A proline, flanked by a histidine and a cysteine in a loop, is the most distinctive residue of this site on a DUF951 domain-containing protein. The binder is an antibody Fv. All the structures and outcomes here come from computation, and none has been measured in an experiment.

Target sequence: MAGIIPYEPGDIVEMKKKHPCGSSEWEILKAGADIKMKCMGCGHEVIIKRSLVQKNTKKLKKACN

Starting design: VH: QVQLQQSGPELVRPGVSVKISCKGSGYTFTKYIMHWVKQSHAESLEWIGVILPKNGKANYNQKFKDKATMTVDISSSTAYLELARLTSEDSAIYYCARLDLSYYAYDYWGQGTLVTVSS VL: DIVMTQTPKFLLVSAGDKVTITCKASQSIDIFLTWYQQKPGQSPKLLIYYASKRYAGVPDRFTGSGYGTDFTFTISTVQAEDLAVYFCQQTDWAPLTFGGGTKVEIK

Heavy and light chain residues carry the prefixes H: and L:, and target residues have none. Numbering runs sequentially along each chain, without an antibody scheme. At the start, that proline, P20, lies against H:L99, H:Y104 and L:L96, with its backbone hydrogen-bonded to H:H35. Each mutant is compared with the parent, the best design up to that point.

We begin with H:L101Y and H:Y104S together, in CDR-H3. The leucine rests on H19 and H44, while the tyrosine hydrogen-bonds to those histidines and lies against them and P20. This mutant probably binds far worse. It has no reliable docked position. Losing the ring at H:104 and adding bulk at H:101 are both plausible causes, and the pair cannot separate them.

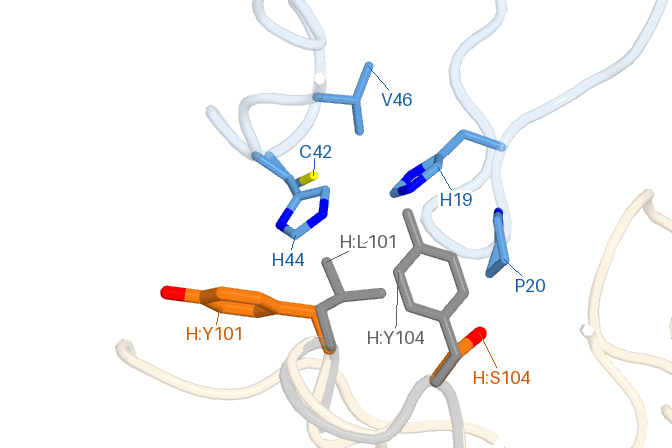
H:L101Y and H:Y104S on the parent's pose near H19, P20 and H44, with old side chains gray, new ones orange and target residues blue. Throughout, dashed lines are the polar contacts of just the one model drawn; only those that persist from model to model count as bonds in the text.

H:L101M replaces only the leucine on H19 and H44. The predicted outcome is a less stable complex. Methionine reaches both histidines, but H:Y104 stops stacking against H19, and H:K54 loses its hydrogen bond to the G41 backbone. The longer, more flexible chain may unsettle its neighbours.

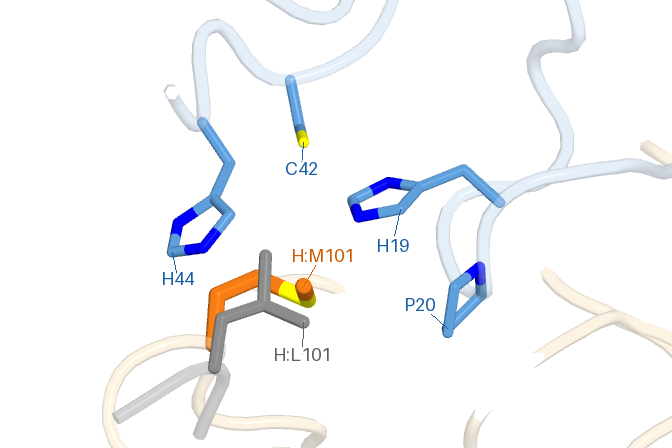
H:L101M beside H19, P20, C42 and H44.

In CDR-H1, H:I33V shortens an isoleucine that sits against C21. The calculation gives a large loss in affinity. No convincing complex forms, which suggests that the extra carbon of isoleucine is needed to fit closely against the cysteine.

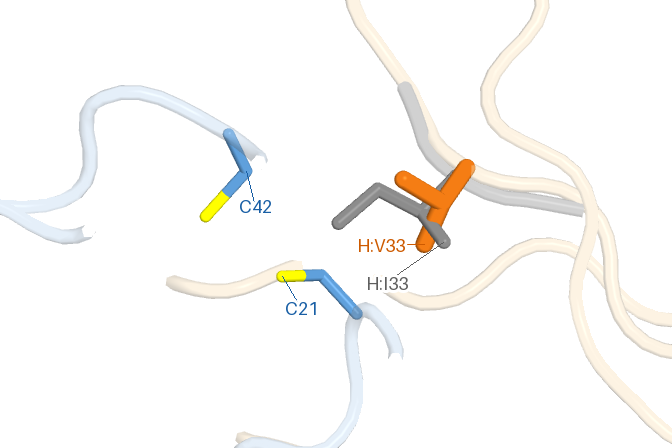
H:I33V on the parent's pose, with C21 and C42.

H:L101G removes the side chain that covers H19 and H44. The computed verdict is strongly unfavorable. The Fv finds no dependable placement, so in this parent the leucine seems to supply contact that docking requires.

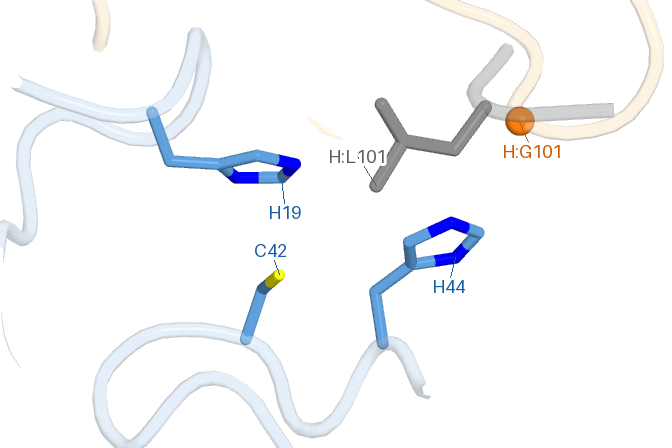
H:L101G on the parent's pose, with H19, C42 and H44.

H:L52Y puts an aromatic ring in CDR-H2, where leucine touches G41. The mutant is expected to bind far worse. The model cannot settle on a complex. A residue facing glycine is close to the target's backbone, and there may be no room for tyrosine.

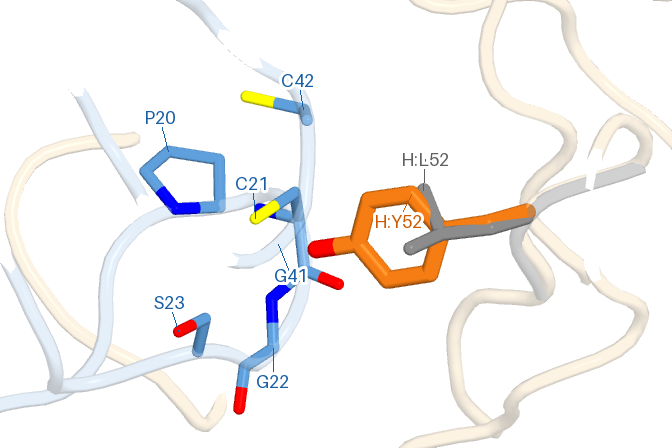
H:L52Y on the parent's pose, near C21, G22, G41 and C42.

The next mutant pairs H:L52V, at the same G41 contact, with L:L96F, at the CDR-L3 leucine against P20. Together they are predicted to destabilize the complex severely. Docking is again uncertain. Valine might fall short of the target, phenylalanine might crowd the proline, or both.

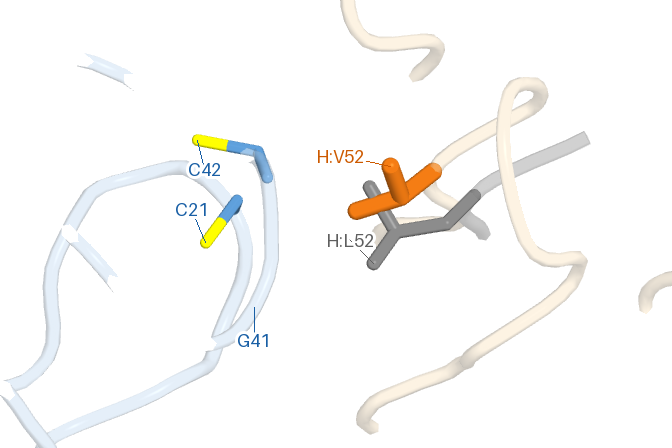
H:L52V with C21, G41 and C42.

L:D92E lengthens a CDR-L3 aspartate that only grazes K18 and P20. Predicted affinity is essentially unchanged. Glutamate brushes the same residues, and its extra reach produces no salt bridge to the lysine.

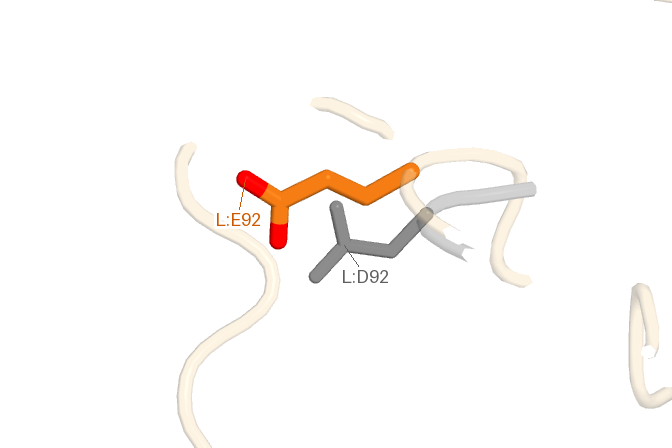
L:D92E, with no target residue near enough to draw.

L:A94L enlarges a CDR-L3 alanine whose contact is a main-chain hydrogen bond with the K18 backbone. Here the computed verdict is favorable. The bond survives, and leucine now lies along K18, H19 and P20. It probably buries more of the loop from a position that the backbone already holds in place. This mutant becomes the parent.

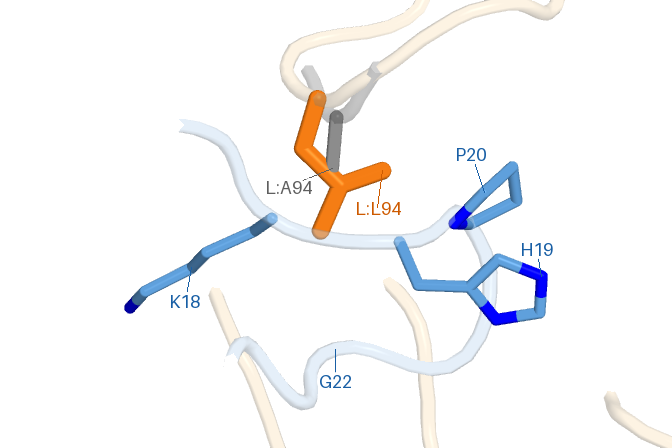
L:A94L with K18, H19, P20 and G22.

H:S102N changes a CDR-H3 serine that has no lasting contact with the target. The mutant probably binds about equally well. Asparagine makes no regular contact either, as one might expect for a small polar exchange outside the interface, and the parent is retained.

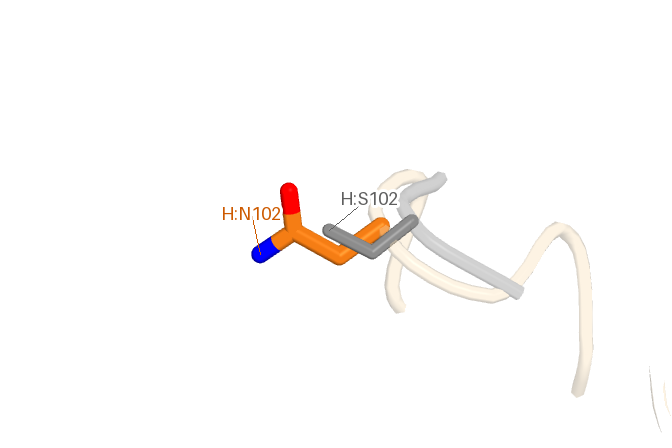
H:S102N, with no target residue near enough to draw.

H:L101G is now made in the parent carrying L:A94L, again taking the leucine off H19 and H44. The modelled complex is greatly destabilized. No trustworthy arrangement emerges, so the added CDR-L3 contact apparently cannot make up for the missing side chain.

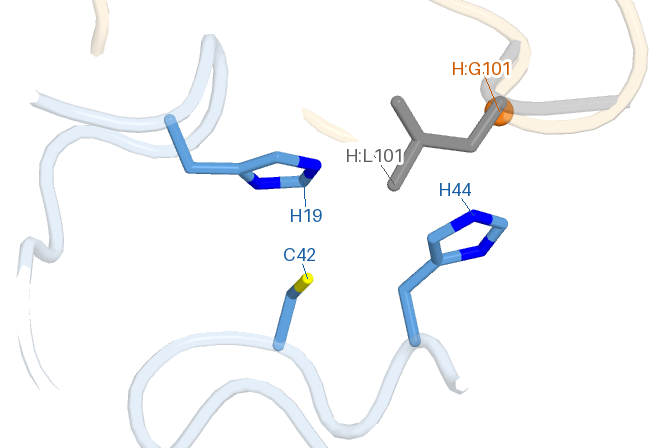
H:L101G on the parent's pose, near H19, C42 and H44.

H:L52F and H:L99F turn the leucines at G41 and P20 into phenylalanines. The prediction is a large loss in affinity. The Fv has no well-defined position on the target. Crowding at H:52 would agree with the tyrosine result, but the ring at H:99 could equally be responsible.

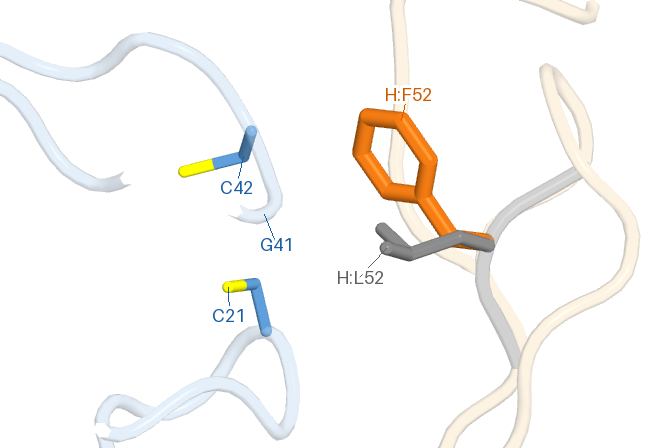
H:L52F on the parent's pose, with C21, G41 and C42.

H:S102N is next combined with L:D92L. The serine has no regular contact, and the aspartate just brushes P20. For this pair the predicted verdict is favorable. H:N102 stays clear of the target, while L:L92 lightly touches K18, H19, P20, I48 and L52. Elsewhere H:H35 closes on P20, H:L52 on C21 and L:F32 on V46, although H:N59 loses a hydrogen bond to the G22 backbone.

Since H:S102N alone was neutral in this parent, L:D92L is the likely contributor. Leucine may suit the greasy surface around I48 and L52 better than either acid, letting the whole Fv settle more closely. Both replacements are carried forward.

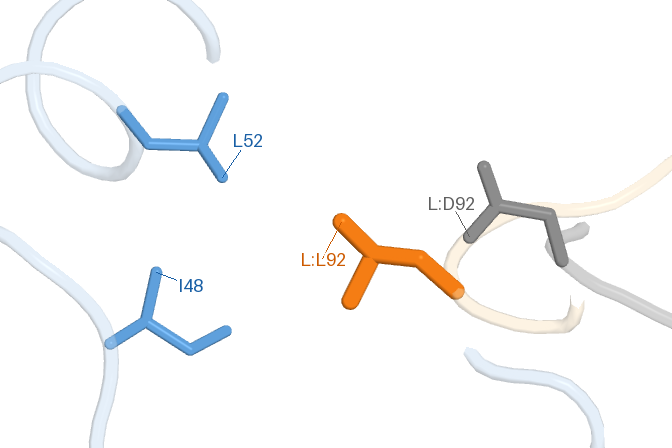
L:D92L with the target's I48 and L52.

On this new parent, H:L101G once more strips away the leucine touching H19 and H44. The mutant binds better, according to the prediction. Glycine hardly reaches H44, but H:Y104 now lies against E45 and V46 and hydrogen-bonds to the E45 backbone. L:W93 gives up its contact with K18.

The replacement that twice disrupted docking thus has a different effect in this background. My reading is that, with the Fv better supported elsewhere, the leucine becomes dispensable, and the space or flexibility of glycine lets the tyrosine reach the target's strand. The glycine is kept.

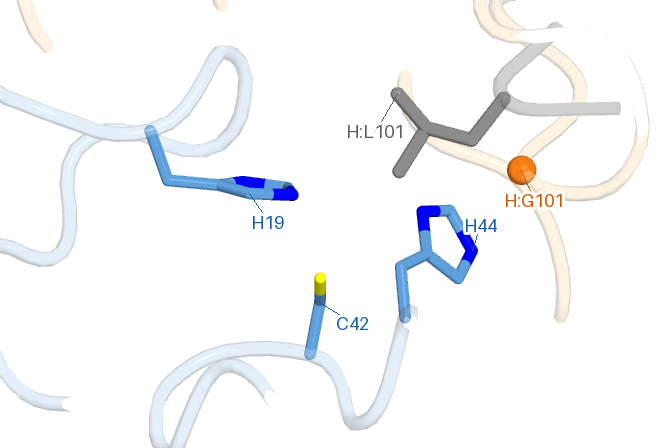
H:L101G with H19, C42 and H44.

H:G101M restores a long side chain where glycine only skims H44. This is predicted to destabilize the complex greatly. Methionine contacts H19 and H44, but H:Y104 loses its hold on E45 and V46, including the backbone hydrogen bond. That supports the idea that bulk at H:101 keeps the tyrosine from a more valuable position.

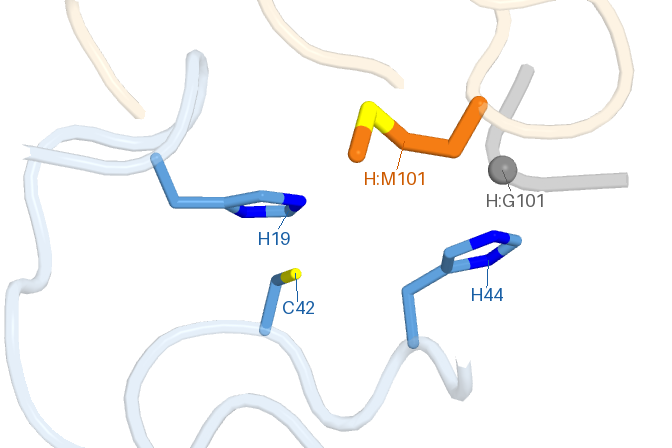
H:G101M with H19, C42 and H44.

In CDR-L1, L:Q27K replaces a glutamine that hydrogen-bonds to K17. The computed result is a loss in affinity. The new lysine puts positive charge next to K17, and H:Y104 no longer rests against E45. Trading a hydrogen bond for repulsion is the likely cost.

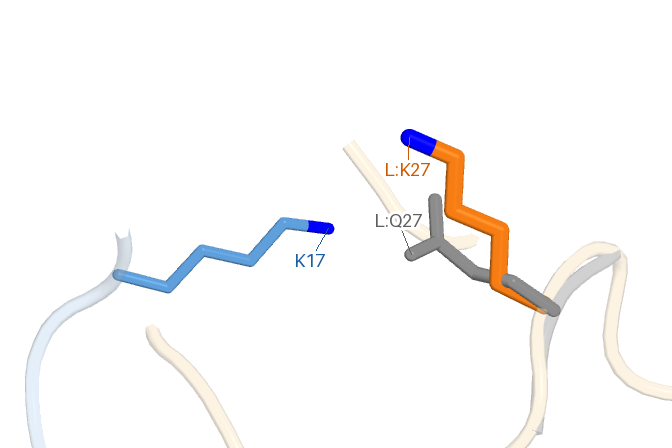
L:Q27K beside K17.

H:A105N changes the alanine following H:Y104, which has no persistent target contact. The modelled verdict is strongly unfavorable. Asparagine does not engage the target either, yet H:Y104 loses its bond to the E45 backbone, H:L52 leaves C21 and H:N59 leaves G22. The effect looks indirect, perhaps because a larger, polar residue reshapes CDR-H3.

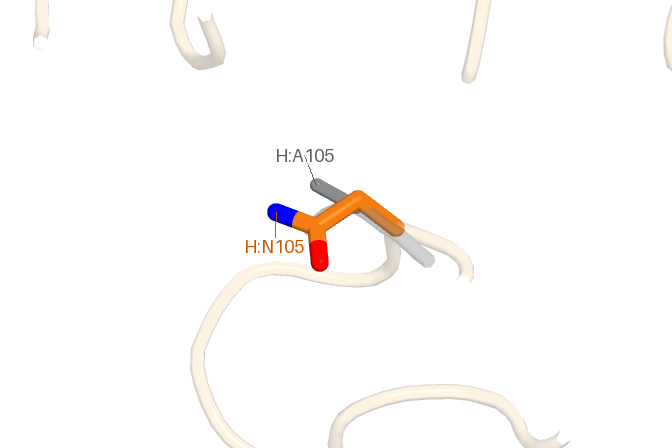
H:A105N, with no target residue near enough to draw.

L:L96F is made by itself, replacing the leucine against P20. It probably binds far worse. Phenylalanine still touches the proline, so the contacts do not explain the drop, though a rigid ring may fit the space poorly. It could also account for the earlier result with H:L52V, leaving the valine's own effect unknown.

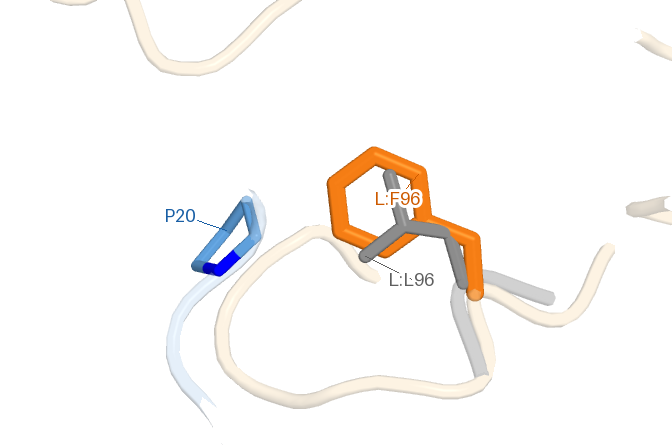
L:L96F beside P20.

H:Y104T replaces the tyrosine that spans H19, P20, H44, E45 and V46 and hydrogen-bonds to H19 and the E45 backbone. The predicted outcome is a much less stable complex. Threonine has no sustained contact. The loop appears to rearrange, with H:Y103 moving onto H19 and C21 and the H:N102 backbone bonding to H44, while H:V50 and H:L52 leave C21 and L:D30 leaves I48. A short side chain presumably cannot bridge the target's loop and strand as the ring does.

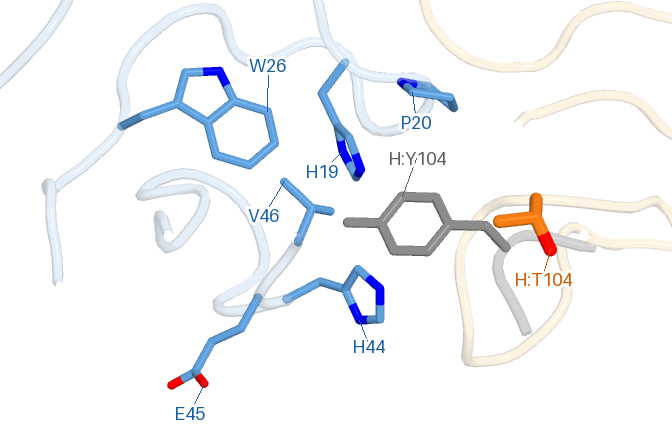
H:Y104T with H19, P20, H44, E45 and V46.

The best design overall carries H:L101G, H:S102N, L:D92L and L:A94L. It is predicted to bind far better than the start, with a confidently modelled interface.

Final design: VH: QVQLQQSGPELVRPGVSVKISCKGSGYTFTKYIMHWVKQSHAESLEWIGVILPKNGKANYNQKFKDKATMTVDISSSTAYLELARLTSEDSAIYYCARLDGNYYAYDYWGQGTLVTVSS VL: DIVMTQTPKFLLVSAGDKVTITCKASQSIDIFLTWYQQKPGQSPKLLIYYASKRYAGVPDRFTGSGYGTDFTFTISTVQAEDLAVYFCQQTLWLPLTFGGGTKVEIK

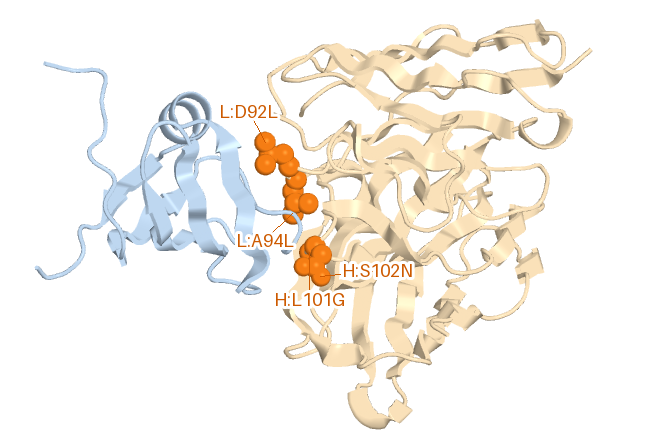
The whole final complex, with the target pale blue, the binder pale orange and side chains that differ from the start as orange spheres.

For this target, the predictions favor a close, mostly aliphatic enclosure of P20 and C21. Leucines at L:94 and L:96 meet the proline, H:H35 bonds to its backbone, and H:I33, H:V50 and H:L52 surround the cysteine. Shortening H:I33 is disfavored, as is every mutant with an aromatic ring at H:52 or L:96.

They also favor tyrosine at H:104, stretching from H19 to the strand at H44 through V46, with a small alanine after it. Glycine at H:101 helps only in the background containing L:D92L and H:S102N. Before that, leucine does best, and methionine is disfavored in both settings.

On the light chain, leucine is preferred to an acid at L:92. L:F32 covers V46 and I48, and L:W93 rests on M15, K17 and N56, though neither was varied. Opposite K17, the models prefer a neutral hydrogen-bonding partner such as L:Q27, and positive charge there is best avoided.